Reshaping an antibody against DOPA 4,5-dioxygenase

Our starting design was an antibody Fv, a pair of heavy and light variable domains, sitting on a patch of DOPA 4,5-dioxygenase made mostly of loops. Every structure and binding outcome here came from computer prediction, and none was measured.

The target's sequence was: MTPTPRIKGFHAHVYFDAASLDQARELCEEAARRFPLKMGRVHEKPVGPHPDWSCQLAFKPELFGEVIPWLALHRDGLTVLVHPITGSDLRDHRDYPMWMGAIRPLDLSCLEDGEIEYEL

The starting design was: VH: EVQLVQSGAEVKKPGESLKISCKGSGYKFIMYYIGWVRQMPGKGLEWMGYIFARGGYTRYSEKFKVQVTISADKSISTAYLQWSSLKASDTAMYYCARENNQSDRGENYDVWGQGTLVTVSS VL: DIVMTQTPLSLSVTPGQPASISCRSSQSIDDNNGNNYLHWYLQKPGQSPQLLIYEASNRFSGVPDRFSGSGSGTDFTLKISRVEAEDVGVYYCMQDGSTPYTFGQGTKVEIK

Predicted structure:
């Protein structure tokens, strides 16, 4: 039996394509203006386990109750993957994904099983 | 140790085909993009395009799009740059390089191959 | 295509003196959230390019602290606080904010 890991923070990955690029960029930039979160690059290509183009929003656990409802109301059809940061990329994407919109196939083969340190 | 090792120098005639290689080691090859960069003799660097070995997603500079093909064989951790018909103007040094964007940081390009000199002369 | 313009194209420096290289893009290559798409490379004589500075201001692993980068929007600067003999070569800026990725023309740095 494995104890429940601590949540150190969250990632929200906003998914998009060429047609929705401007919409996704504006959503992420507005989120970054409203909340003290870290907006990553707007990837105009697949990176990591993600099947689509994406942009990452990283935030501390205390912001969850503000950021997630705001994304739910403003994503306007965009798919969002939310997962906690517990120290293992594989565990976080395999065991703890939360989806707004369509569930998308992640490629977990590129993720490592083991504890890593994140800076938020 | 992360390395990109390229195939050896080539001397060719105009109209011949050529495929040069870039083999990655010391990392999970399928997790990263490999870009190709041209350097003509005495000139600067020119980006040609890239490939994601996971699934073969590619993008090209329009300048090179019809002149070369970028491909990869993930089973041997190798990316390729290929010409169907070389021209004298293809004489250059060709580098492969790894794009590291696994995190939000864009450490691009963090690892470079040693280069492959291609000489095309009549 | 985003045009990257470096100045100067050539620089002769007395050892131990500072050097400064400018890179200007034809359009903004950063965002308002601290993400920059500007990188600096050094190509030493007879060698492959090597990454010095990523995202305008971050030193790549193993790069001496005499190298620093700054700038945003369209104007970027690489500084070497005290030039050493091993710093000779051609310096390039590059943007990866949009495809095609584009390099500056290069700045040749020599010891005089």
């Amino acid at each position: 039996m494995t104890p429940t890991p601590r949540i150190k923070g969250f990632h929200a990955h906003v998914y998009f394509d060429a047609a929705s690029l401007d919409q996704a960029r504006e959503l992420c930039e507005e989120a970054a203006r409203r909340f003290p979160l870290k907006m990553g690059r707007v990837h105009e290509k697949p990176v990591g386990p993600h099947p689509d183009w994406s942009c990452q929003l990283a935030f501390k656990p205390e912001l969850f109750g503000e950021v997630i409802p705001w994304l739910a109301l403003h994503r306007d059809g965009l798919t969002v993957l939310v997962h906690p940061i517990t120290g293992s990329d594989l565990r976080d994407h395999r065991d703890y994904p939360m989806w707004m919109g369509a569930i998308r196939p992640l490629d977990l083969s590129c993720l490592e099983d083991g504890e890593i340190e994140y800076e938020l | 140790e992360v390395q990109l090792v390229q195939s050896g120098a080539e001397v060719k005639k105009p109209g011949e085909s050529l495929k040069i290689s870039c083999k990655g080691s010391g990392y999970k090859f399928i997790m990263y993009y490999i870009g190709w960069v041209r350097q003509m003799p005495g000139k600067g660097l020119e980006w040609m395009g890239y490939i994601f070995a996971r699934g073969g997603y590619t993008r090209y500079s329009e300048k090179f799009k019809v002149q070369v093909t970028i491909s990869a064989d993930k089973s041997i951790s190798t990316a390729y740059l290929q010409w169907s018909s070389l021209k004298a103007s293809d004489t250059a040094m060709y580098y492969c390089a790894r794009e590291n964007n696994q995190s939000d940081r864009g450490e691009n390009y963090d690892v470079w191959g040693q280069g492959t000199l291609v000489t095309v002369s009549s | 295509d985003i045009v990257m313009t470096q100045t100067p194209l050539s620089l002769s420096v007395t050892p131990g003196q500072p050097a400064s290289i400018s890179c200007r893009s034809s359009q903004s290559i950063d965002d308002n959230n601290g993400n920059n798409y500007l990188h600096w490379y050094l190509q030493k004589p007879g060698q492959s390019p090597q990454l010095l500075i990523y995202e305008a201001s971050n030193r790549f692993s193993g790069v001496p602290d005499r190298f620093s980068g700054s700038g945003s929007g369209t104007d970027f600067t690489l500084k070497i606080s005290r030039v050493e003999a091993e710093d000779v070569g051609v310096y390039y800026c590059m943007q990866d904010g949009s495809t095609p990725y584009t390099f500056g023309q290069g700045t040749k740095v020599e010891i005089k």

Numbering runs sequentially along each chain, and residues labelled heavy or light belong to the antibody. Target K45 lay against heavy Y33, Y50 and Y57, with a salt bridge to heavy E99 and a hydrogen bond to light Y101. Target R41 met light Y37, E55 and D96. Further along, heavy F52 covered target P46 and V47, and heavy R54 paired with target D107. Each mutant was built on the best design so far, which I'll call the template, and compared with it.

We begin with heavy M31A, in CDR-H1, which probably improved binding, according to the model. Methionine had rested on target C110, and alanine still did, while heavy K28 gained a hydrogen bond to the backbone of target S109. The shorter side chain may have let the loop settle closer. The swap was kept.

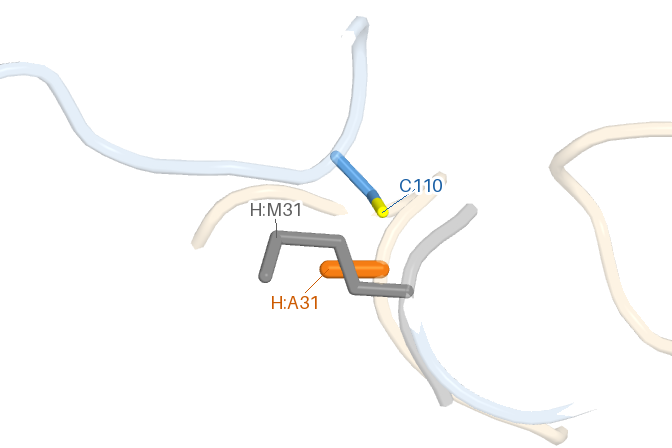
Heavy M31A beside target C110, with the old side chain gray, the new one orange and target residues blue. Here and below, any dashes link polar atoms that lie close in one sampled model; some don't hold up in repeat predictions, and the text doesn't count them.

With heavy E107D, in CDR-H3, the template was matched in predicted binding, and it stayed in place. Neither acid had a steady partner. Elsewhere, heavy F52 reached target G48, while target R41 gained a bond to light D96 and lost those to light N36 and E55, perhaps an even trade.

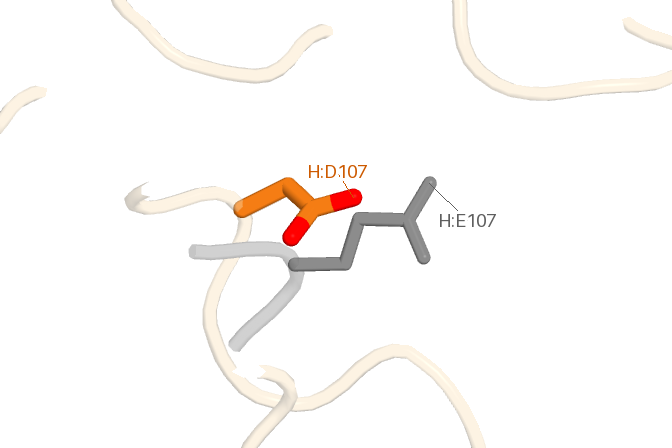
Heavy E107D, with no target residue near enough to draw.

Once heavy G55R was present in CDR-H2, the modelled hold on the target loosened, and the swap was dropped. Where glycine had made no lasting contact, arginine lay on target P46 and hydrogen-bonded to the backbone of P51. But heavy F52 lost target P46, and heavy R54 lost its bond to target H50. The newcomer may have disturbed its neighbours.

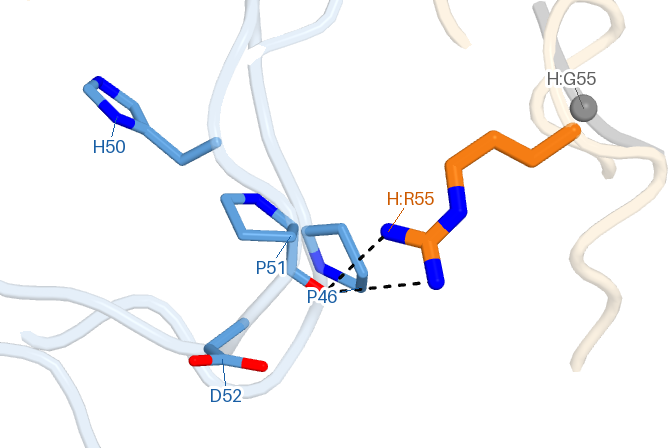
Heavy G55R with target P46, H50, P51 and D52.

Next came light N36W, in CDR-L1; computed binding held steady, so the template stood. The asparagine's backbone had hydrogen-bonded to target R41, whereas tryptophan only grazed that residue. The bond was apparently dispensable.

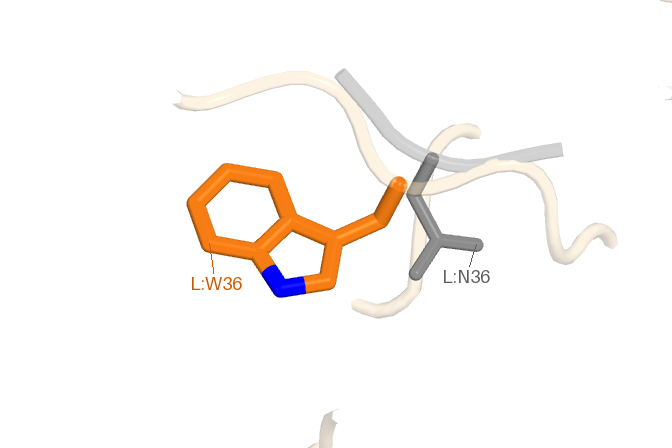
Light N36W, with no target residue within drawing distance.

Heavy D104N probably made no difference to binding, by the prediction, and was set aside. Aspartate had brushed target R41 and Q56. The neutral amide rested on target G40 and hydrogen-bonded to Q56, but these added contacts brought no evident benefit.

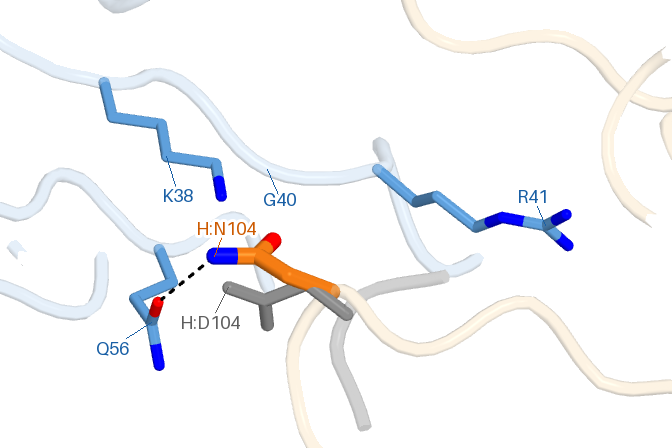
Heavy D104N among target K38, G40, R41 and Q56.

When heavy Y33W went in, the template remained by far the better predicted binder. Tryptophan, like tyrosine, lay against target K45 and P46 and bonded to the P46 backbone. Nearby, though, heavy K28 lost target C110 and L111, and heavy I30 lost target S109. The larger ring may have displaced CDR-H1, at a cost that new contacts, including a salt bridge from heavy E107 to target R41, did not repay.

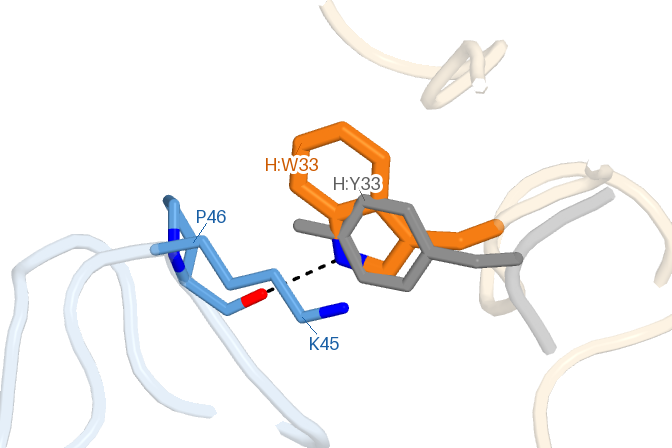
Heavy Y33W against target K45 and P46.

With heavy G55R, Y57F and R105I together, the predicted grip weakened, and the mutant was discarded. Heavy R55 again bonded to the backbone of target P51, but heavy F57 only skimmed target K45, where tyrosine had covered K45 and P46. Heavy position 105 had no stable contact either way. The pose shifted, and despite gains in CDR-H3, heavy F52 and R54 suffered the same losses as with G55R alone.

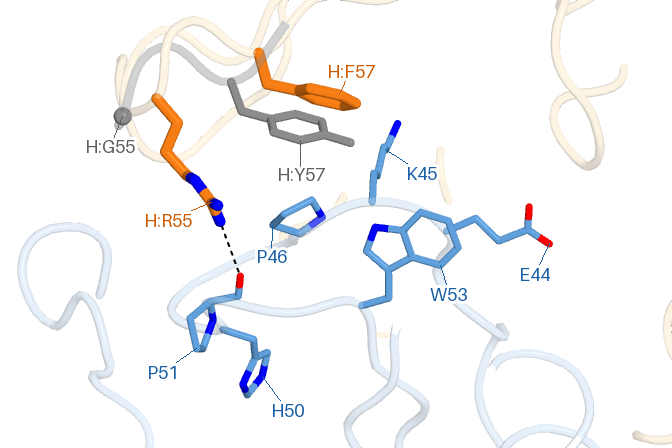
Heavy Y57F and G55R near target K45, P46, H50 and P51.

Heavy R54L, G55R and Y57F were tried; binding rose, per the model, and all three entered the template. Leucine gave up the arginine's salt bridge and its bonds to the target backbone, settling against target D107 and C110. Heavy R55 now lay on target P46 and P51 and bonded to the backbone of P49 and H50, while heavy F57 kept the tyrosine's packing. Arginine suits exposed backbone carbonyls, and my inference is that it served well at heavy position 55 once the bulky positive charge next door was gone. No mutant tested R54L alone, however.

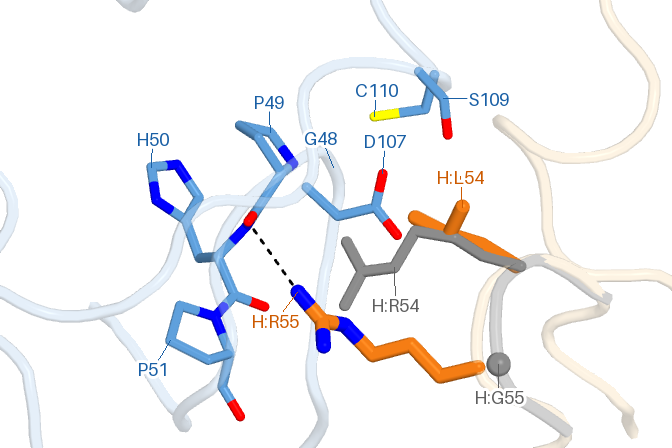
Heavy R54L and G55R with target P49, H50, P51, D107 and C110.

Heavy R105I and Y109F with light N32S and N33Q probably improved binding, in the model, and all were carried forward. Neither heavy position touched the target steadily, before or after. Light S32 offered a hydroxyl to target E29, making a hydrogen bond the asparagine had lacked, and light Q33 stayed on target M39. Light N35 let go of target M39, G40 and R41. The credit belonged to the group.

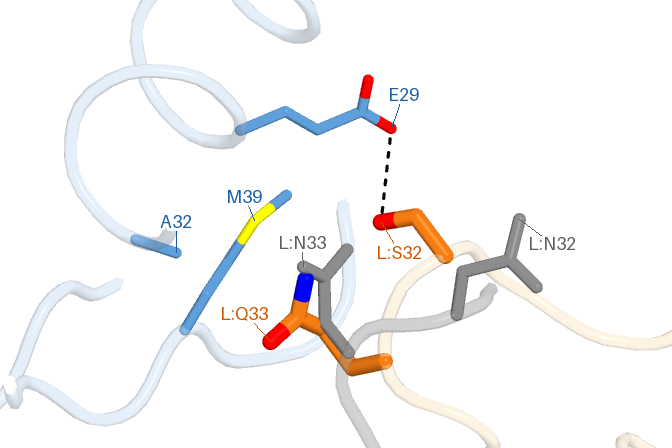
Light N33Q and N32S beside target E29, A32 and M39.

Against heavy Y33K and L54K with light Y101F, the template was expected to bind far better, and was retained. The mutant could not be placed reliably, so its contacts could not explain the result. It removed a ring and a hydroxyl that had held target K45, and a lysine at heavy position 33 could plausibly have repelled that residue.

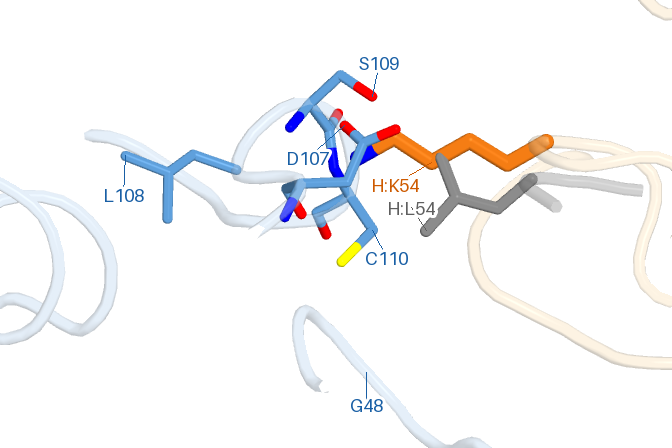
Heavy L54K, laid onto the template's pose, near target G48, D107, S109 and C110.

With heavy E99L present, the predicted hold was about the same, and the template kept its glutamate. Leucine forfeited the salt bridge and hardly reached target K45, which also lost its bond to light Y101. New contacts from heavy I105 to target K38, G40 and R41 may have compensated.

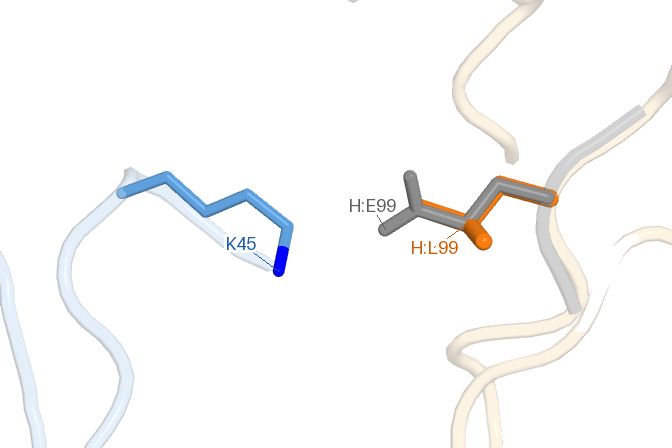
Heavy E99L next to target K45.

Then came heavy R55I; modelled binding stayed level, and the swap was not adopted. Isoleucine leaned on target P46, replacing the arginine's packing on P51 and bonds to the P49 and H50 backbone, while heavy F52 came off target P46. In this setting, a hydrophobic contact seemed to serve about as well.

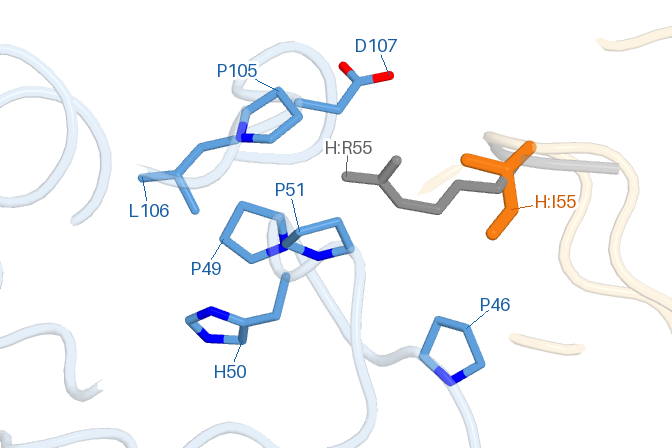
Heavy R55I with target P46, P49, H50 and P51.

Heavy L54H, F57W and E107W probably impaired binding severely, the model indicated, and were rejected. Histidine traded leucine's packing for hydrogen bonds to target D107 and S109. Heavy W57 kept target P46 but lost K45. Heavy E107 had by now formed salt bridges with target R41 and K45, and tryptophan there found no steady partner. Heavy F52 also left target P46, V47 and G48. Any of these changes could have contributed.

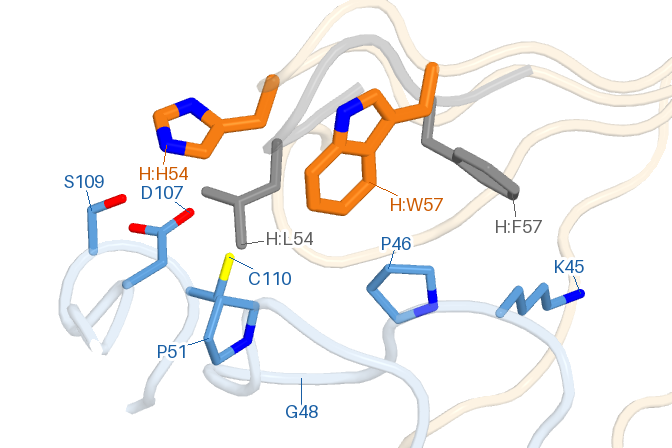
Heavy L54H and F57W near target K45, P46, D107 and S109.

When heavy Y33L, R59A and D104W went ahead, the template remained much the stronger binder in the prediction. Heavy W104 spread over target K38, M39, G40 and Q56. But heavy L33 held only target K45, losing the tyrosine's packing and hydrogen bond at P46, and heavy A59 lost the bond to the backbone of target E44. Those losses may have outweighed the new surface, or the tryptophan may itself have fitted poorly.

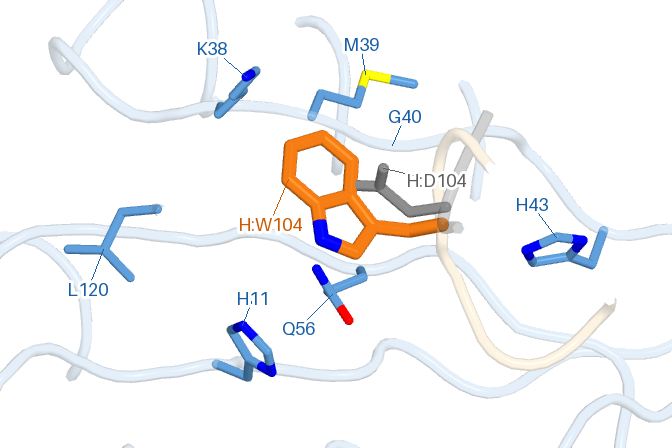
Heavy D104W among target K38, M39, G40, H43 and Q56.

With light G97F in CDR-L3, the computed hold tightened, and the swap joined the template. Glycine had scarcely met target R41, whereas phenylalanine hydrogen-bonded to it through its own backbone. Heavy D104 gained bonds to target R41 and H43, and heavy I105 settled on target G40. Since the ring showed no packing on the target, it may have helped by steadying the surrounding loops.

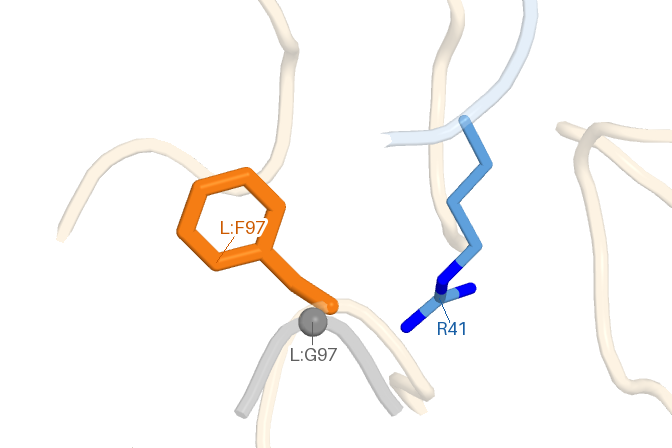
Light G97F beside target R41.

Heavy Y33D, R55N and F57Y were tried with light Q33L; predicted binding fell sharply, and none was kept. No trustworthy pose emerged, so the new contacts were unknown. The old residues had covered target M39, K45, P46 and P51, and losing the heavy Y33 ring was one plausible cause.

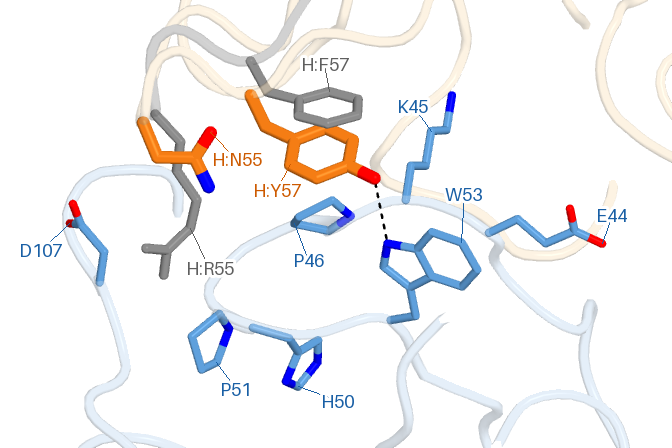
Heavy R55N and F57Y with target K45, P46, H50 and P51.

Heavy I30L, F57Q and R59L probably weakened binding greatly, as modelled, and were left behind. Heavy L30 only grazed target C110, where isoleucine had rested on S109 and C110. Heavy Q57 kept target P46 but lost K45, heavy L59 lost the bond to target E44, and heavy F52 came away from target P46 through G48. The damage could not be assigned to one swap.

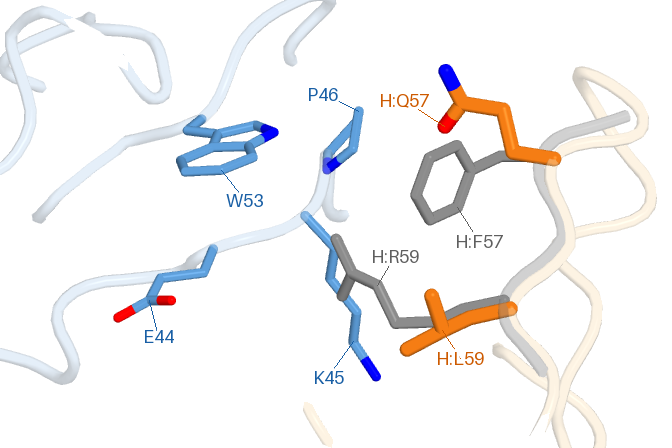
Heavy F57Q and R59L near target E44, K45, P46 and W53.

The best design overall therefore carried heavy M31A, R54L, G55R, Y57F, R105I and Y109F, with light N32S, N33Q and G97F. It was predicted to bind far better than the start, through a confidently modelled interface.

Its sequence was: VH: EVQLVQSGAEVKKPGESLKISCKGSGYKFIAYYIGWVRQMPGKGLEWMGYIFALRGFTRYSEKFKVQVTISADKSISTAYLQWSSLKASDTAMYYCARENNQSDIGENFDVWGQGTLVTVSS VL: DIVMTQTPLSLSVTPGQPASISCRSSQSIDDSQGNNYLHWYLQKPGQSPQLLIYEASNRFSGVPDRFSGSGSGTDFTLKISRVEAEDVGVYYCMQDFSTPYTFGQGTKVEIK

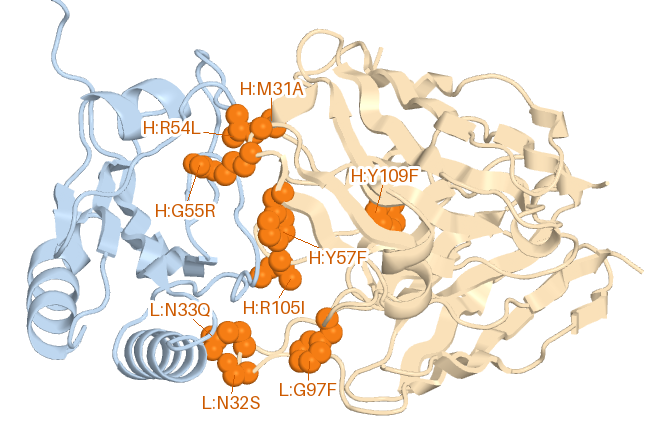
The whole final complex, with the target pale blue, the binder pale orange and side chains changed from the start as orange spheres.

So what did this target want? The predictions favored an aromatic cradle for target K45 through G48, built from heavy Y33, Y50, F52 and F57, with heavy R59 bonding to the backbone of target E44. Around target R41 and K45, they favored acids and hydrogen-bond partners, including light D96 and heavy D104 and E107, although the charge at heavy 99 or 104 could be removed with little change. At one edge, they favored a small heavy A31 and aliphatic heavy I30 and L54 against target C110. At the other, the preferred design set a small, polar light S32 against target E29. Phenylalanine did better than glycine at light 97.

As for what to avoid, every mutant that replaced heavy Y33 fared far worse in the predictions, though only tryptophan was tested alone. So did the combinations that removed heavy R59 or put tryptophan or glutamine at heavy 57. And arginine at heavy 55 was disfavored beside heavy R54, but belonged to a favored combination when that neighbour was leucine.